# Editing a minibinder against a DUF6894 protein

The target was a DUF6894 domain-containing protein from Methylobacteriaceae, possibly a single domain of it.

Target sequence: MAKYRFHCTNGLECVFDARGTEVRATARLVDRARKVASDVRQSLANRTDWAEWRVSVHDLSGRRVLVQPFVQPFEKASGRARAA

The binder was a helical design of 94 residues.

Starting sequence: MNKKVIKSMKKFIEKLMKRAKKAGDIRLQNKLEQAYGFLEELEEDGIELTRSDLDMFMDFLRNVLKNSTKSLKFFAGKSEELRKEAEEFFKRYQ

Backbone model:
């Protein structure tokens, strides 16, 4: 279990996350990021364009470990080999 | 030392917020207030600013200032100076 910060941005606007959230495993980061994106969309419901927004997931060592778009045309499978 | 970087960033944001308020730019004021609140949260709770957080914060500032017209656009260069000072700081602790 480790703590990650889930920032949201389109490059010109940011919703920063100072405290972060503990996540049990790295495999859960995509689902957590989707929940964070959903929460931000509800909080800023007067926005009309989410196409450029993404969740930037940072660990406490100072690395960006995941970038998850708010809007995804296709559902992404878990870490299984999709092409194999 | 991280605390000193956060204080410098807060002072810079405070200056920008005053300018945005005087210009009547509510959208920019709101963006800067969120950035300021983040720094306050870090300082109040003793939370460290990480390198990836710094990078994202400073990229946001640069983009916002470059896309401003009027006097606020002038501060884009100043924000890059602040970034360099902060980066030298992280070199000692990274």
């Amino acid at each position: 279990m480790a703590k990650y910060r889930f920032h949201c941005t389109n490059g010109l606007e940011c919703v920063f996350d100072a405290r972060g959230t503990e996540v049990r495993a790295t495999a859960r980061l995509v689902d957590r990021a989707r929940k964070v994106a959903s929460d931000v969309r509800q909080s800023l419901a007067n926005r009309t364009d989410w196409a450029e927004w993404r969740v930037s997931v940072h660990d406490l060592s100072g690395r960006r470990v995941l970038v998850q778009p708010f809007v995804q045309p296709f559902e992404k499978a878990s870490g299984r080999a999709r092409a194999a | 030392m991280n605390k000193k970087v956060i204080k410098s960033m807060k002072k810079f944001i405070e200056k920008l917020m005053k300018r945005a308020k005087k210009a009547g730019d509510i959208r920019l004021q709101n963006k800067l207030e969120q950035a300021y609140g983040f720094l306050e949260e870090l300082e109040e709770d003793g939370i460290e600013l990480t390198r990836s957080d710094l990078d994202m914060f400073m990229d946001f500032l640069r983009n916002v200032l470059k896309n401003s017209t009027k006097s606020l656009k002038f501060f884009a260069g100043k924000s890059e100076e602040l970034r360099k000072e902060a980066e030298e700081f992280f070199k000692r602790y990274q």

The target site combined strand residues, including R5, H7, E13 and H58, with loops carrying L12, F16, A18 and R19. The binder covered it with helices 2 and 3 and their connecting loop.

All structures and binding outcomes here were predicted, not measured. Each candidate was made from, and compared with, the incumbent: the best design up to that point.

## Q34->E and L42->R

The first candidate combined Q34->E and L42->R in helix 2 and ranked far lower than the start. Binder Q34 had grazed target C14, V15 and F16, while L42 rested against target A18. The candidate could not be placed reliably on the target, so its contacts offered no explanation.

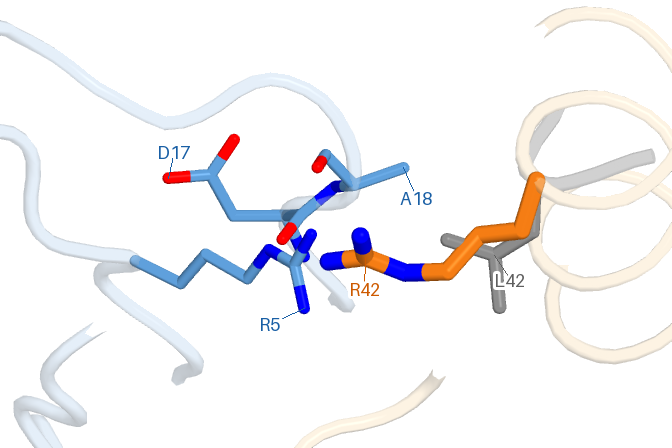
L42->R laid onto the earlier pose near target R5, D17 and A18, with the old side chain gray, the new one orange and target residues blue. Only one of the repeated predictions is pictured each time, with dashes for its possible hydrogen bonds; the description keeps to bonds found in a majority of the models.

## N30->R and K31->R

Together, N30->R and K31->R in helix 2 were predicted to be beneficial, giving a new incumbent. Binder K31 had only brushed target L12 and E13. R31 packed against both, hydrogen-bonded to the L12 backbone and formed a salt bridge with E13. Binder Q34 also gained a hydrogen bond to the target C14 backbone.

Position 30, previously without a stable contact, now put positive charge near target R47. That suggested R31 was the useful replacement, although neither was tested alone.

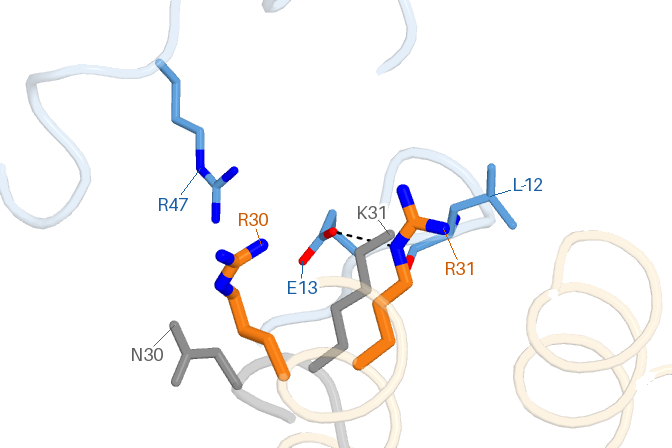
K31->R and N30->R with target L12, E13 and R47.

## I47->F and F60->L

Pairing I47->F in the loop with F60->L in helix 3 was predicted to be neutral, and the incumbent stayed. Binder F47 still lay against target A18 and R19. Binder L60 retained target G11, L12, E13 and F16, losing only C14, so leucine apparently covered enough of this patch. The binder's R31 hydrogen bond and D45 salt bridge also disappeared, without a net penalty.

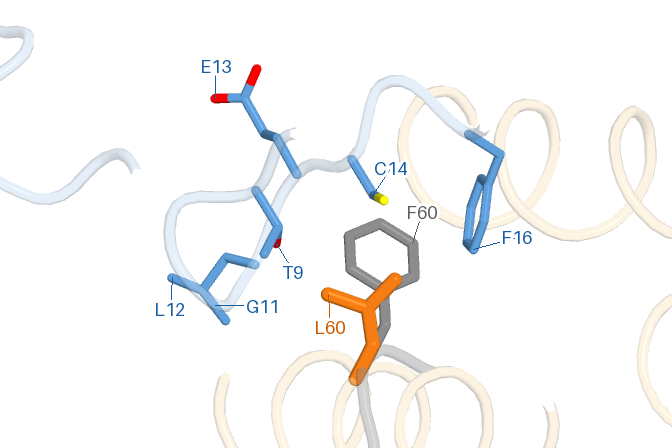
F60->L with target T9, G11, L12, E13, C14 and F16.

## L42->E

The helix 2 replacement L42->E scored far below the incumbent. This position traded its packing on target A18 for a salt bridge with target R5, and binder I47 lost A18 too. The new ion pair probably could not repay the cost of putting charge in a nonpolar spot.

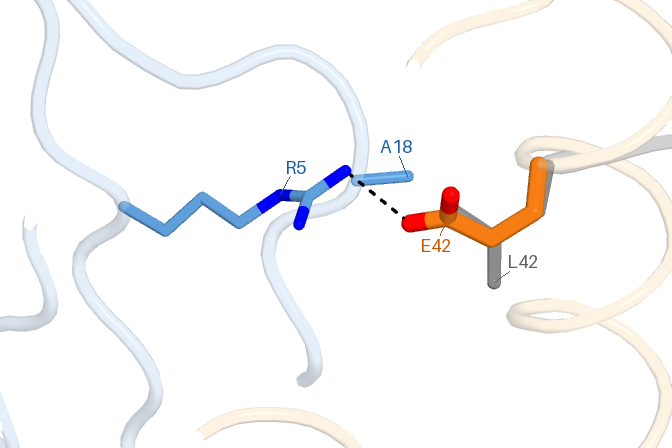
L42->E with target R5 and A18.

## E48->I

In the loop, E48->I ranked level with the incumbent and was not kept. Both residues hydrogen-bonded to target R5 through their backbone, which likely explained why the side chain mattered little.

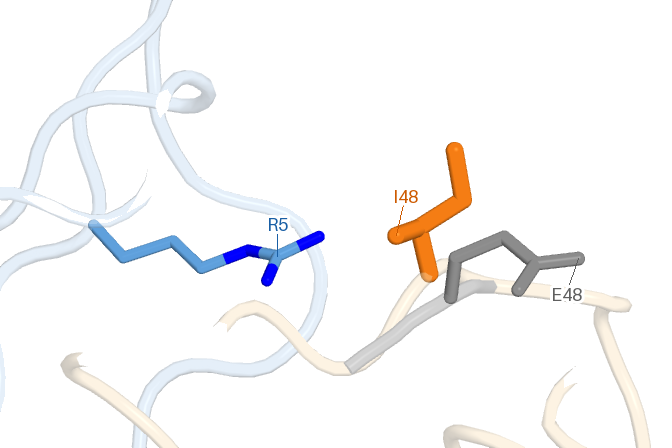
E48->I with target R5.

## V64->I

V64->I in helix 3 was predicted to be neutral and was left behind. Valine and isoleucine both leaned on target L12, and the extra carbon found no new partner.

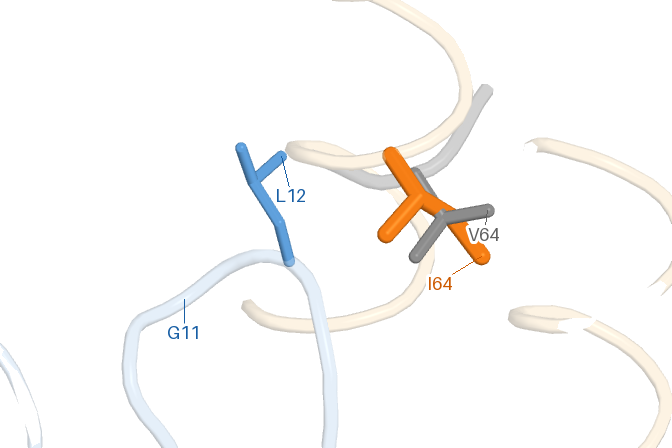
V64->I with target G11 and L12.

## M56->S and N63->V

A candidate with M56->S and N63->V in helix 3 was predicted to bind far worse. Binder M56 had stretched across target H7, T9, S56 and H58, and binder N63 had hydrogen-bonded to the target G11 backbone. No dependable bound structure emerged. Serine may have been too short to cover the strands, but the two replacements' effects could not be separated.

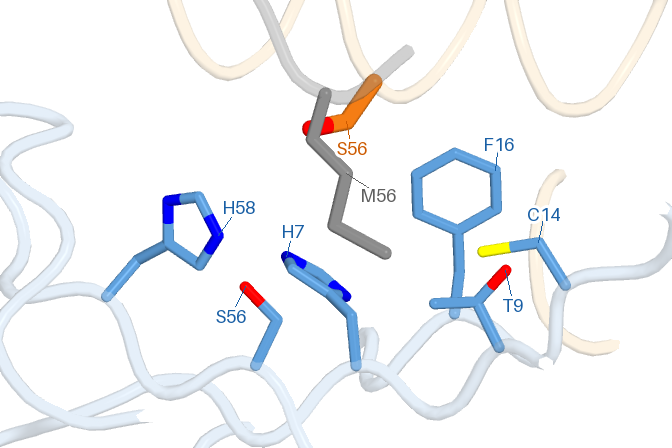
M56->S with target residues including H7, T9, S56 and H58.

## F38->L and S52->V

F38->L in helix 2 and S52->V in helix 3 together ranked far lower. Binder F38 had touched target H7, F16 and A18, whereas leucine reached only F16. Binder S52 had made a hydrogen bond to target H58 and a backbone-to-backbone one with target G62. Valine stayed against both residues but made neither bond. Lost packing and lost polar contacts could both have contributed.

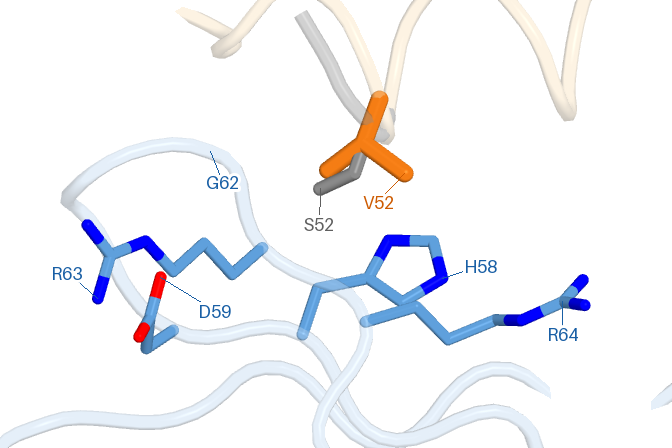
S52->V with target H58, D59, G62, R63 and R64.

## F38->W and S52->L

At the same positions, F38->W with S52->L scored far below the incumbent. Binder W38 met target V15 and F16, leaving H7 and A18. Binder L52 lay against target H58, G62, R63 and R64 without serine's hydrogen bonds. Both pairs hinted that position 52 needed a small polar residue, though both also altered position 38.

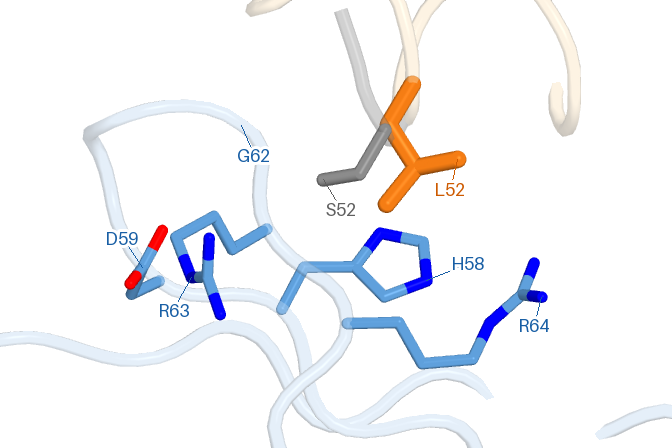
S52->L with target H58, D59, G62, R63 and R64.

## D53->P and M56->Q

With D53->P and M56->Q in helix 3, the design was predicted to bind far worse. Binder D53 had formed a salt bridge with target R5 and hydrogen bonds to target H7 and H58, both also covered by binder M56. The new complex was too uncertain to interpret. Proline removed the negative charge and may have strained the helix, while glutamine made a nonpolar contact position polar. Either could have been responsible.

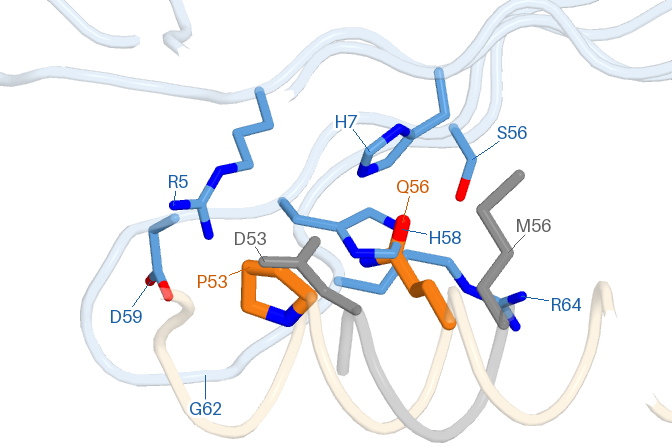
D53->P and M56->Q laid onto the earlier pose, with target residues including R5, H7, S56 and H58.

## R31->M and Q34->W

The helix 2 pair R31->M and Q34->W was predicted to be deleterious. Binder M31 touched target E13 but lacked arginine's salt bridge and hydrogen bond. Binder W34 exchanged glutamine's hydrogen bonds to target E13 and C14 for packing on target C14, V15 and L44. Binder F60 also lost target G11 and L12, so the bulky indole may have disturbed the wider fit.

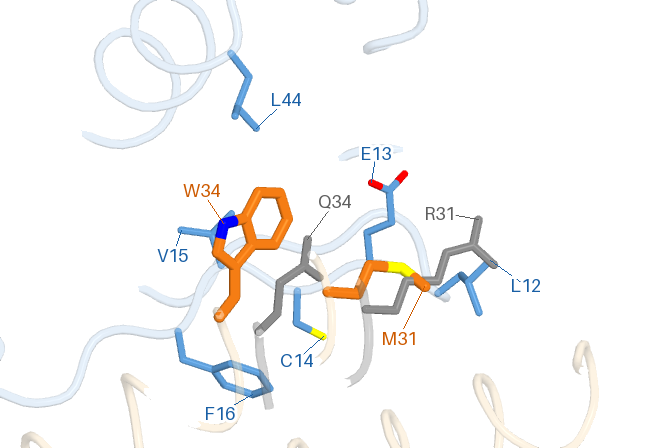
Q34->W and R31->M with target L12, E13, C14, V15, F16 and L44.

## F38->L

On its own, F38->L ranked lower than the incumbent. Leucine again kept target F16 but lost H7 and A18, and binder R31 and Q34 lost their hydrogen bonds to the target backbone. A broad ring apparently spanned this patch better. The drop was smaller than with S52->V included, suggesting that valine had carried its own cost.

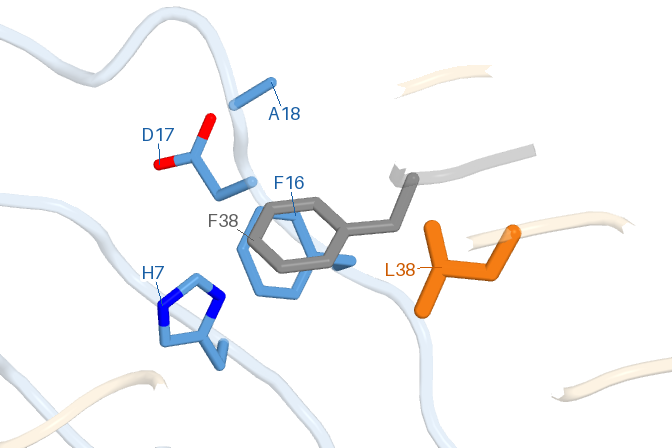
F38->L with target H7, F16, D17 and A18.

## R31->I

R31->I in helix 2 scored about the same as the incumbent and was not adopted. Isoleucine rested on target L12, giving up the hydrogen bond to its backbone and the salt bridge with target E13. Those polar contacts therefore seemed dispensable, and packing against L12 may have been enough.

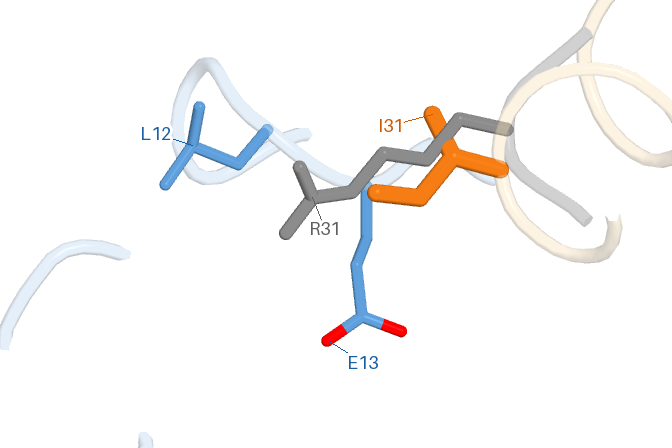
R31->I with target L12 and E13.

## Q34->E

Alone, Q34->E was predicted to be neutral, leaving the incumbent in place. Glutamate swapped hydrogen bonds to target E13 and C14 for one to the target F16 backbone, plus packing against V15 and F16. This apparently even trade pointed to L42->R as the first candidate's likelier problem, although the parent design differed.

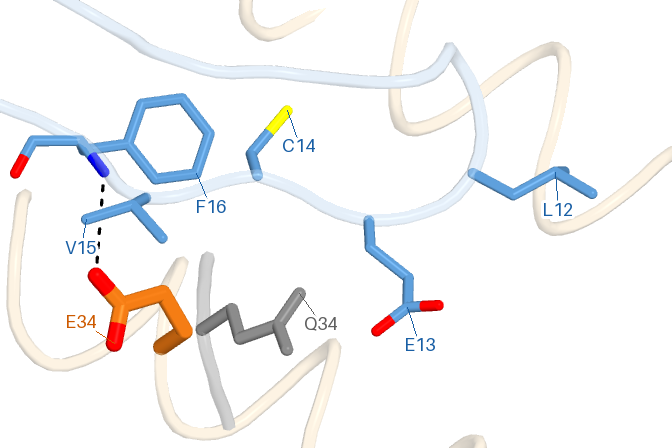
Q34->E with target L12, E13, C14, V15 and F16.

## I47->L

The loop replacement I47->L ranked higher and became the incumbent. Leucine touched target A18 and R19, as isoleucine had, while binder E41 gained a salt bridge with target R19. The different branching may have helped that pair meet, but position 47's own contacts did not explain the gain.

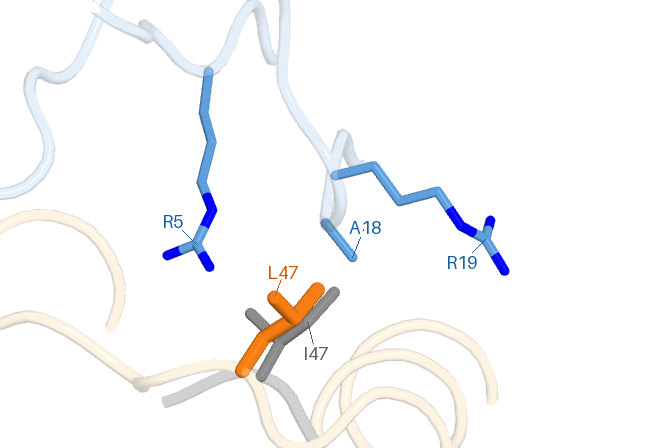
I47->L with target R5, A18 and R19.

## K4->T and F38->W

K4->T in helix 1 with F38->W in helix 2 was predicted to be neutral and was not retained. Neither residue at binder position 4 engaged the target consistently. Tryptophan preserved phenylalanine's contacts with target H7, F16 and A18, and added packing against target D17 and a hydrogen bond to its backbone. The larger ring thus seemed acceptable here, casting suspicion on S52->L in the earlier pair.

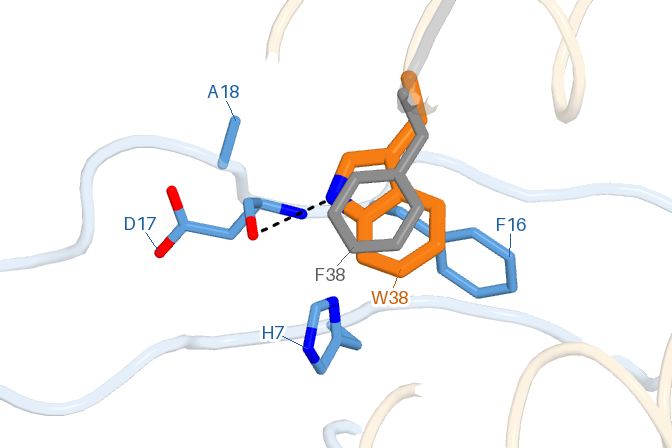
F38->W with target H7, F16, D17 and A18.

## The final design

The best design carried N30->R, K31->R and I47->L. It ranked far above the start, and its interface was predicted with confidence.

Final sequence: MNKKVIKSMKKFIEKLMKRAKKAGDIRLQRRLEQAYGFLEELEEDGLELTRSDLDMFMDFLRNVLKNSTKSLKFFAGKSEELRKEAEEFFKRYQ

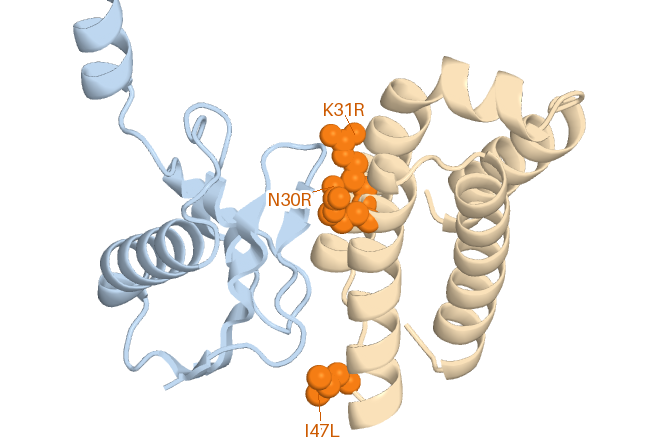
The final complex, with the target pale blue, the binder pale orange and side chains that differ from the start as orange spheres.

## What this target wants

The predictions favored a nonpolar center on the binder: an aromatic ring at 38 over target H7, F16 and A18, leucines at 42 and 47 against target A18, and methionine at 56 across the strands. Near target L12, they tolerated phenylalanine or leucine at binder position 60, valine or isoleucine at 64, and arginine or isoleucine at 31.

Around that center, they favored keeping binder S52 beside target H58 and G62, binder D53 facing target R5, H7 and H58, and acidic residues at 41 and 45 near target R19. They disfavored charge at 42 and leucine at 38. On the weaker evidence of paired replacements, they also argued against nonpolar residues at 52, proline at 53, polar residues at 56 and tryptophan at 34.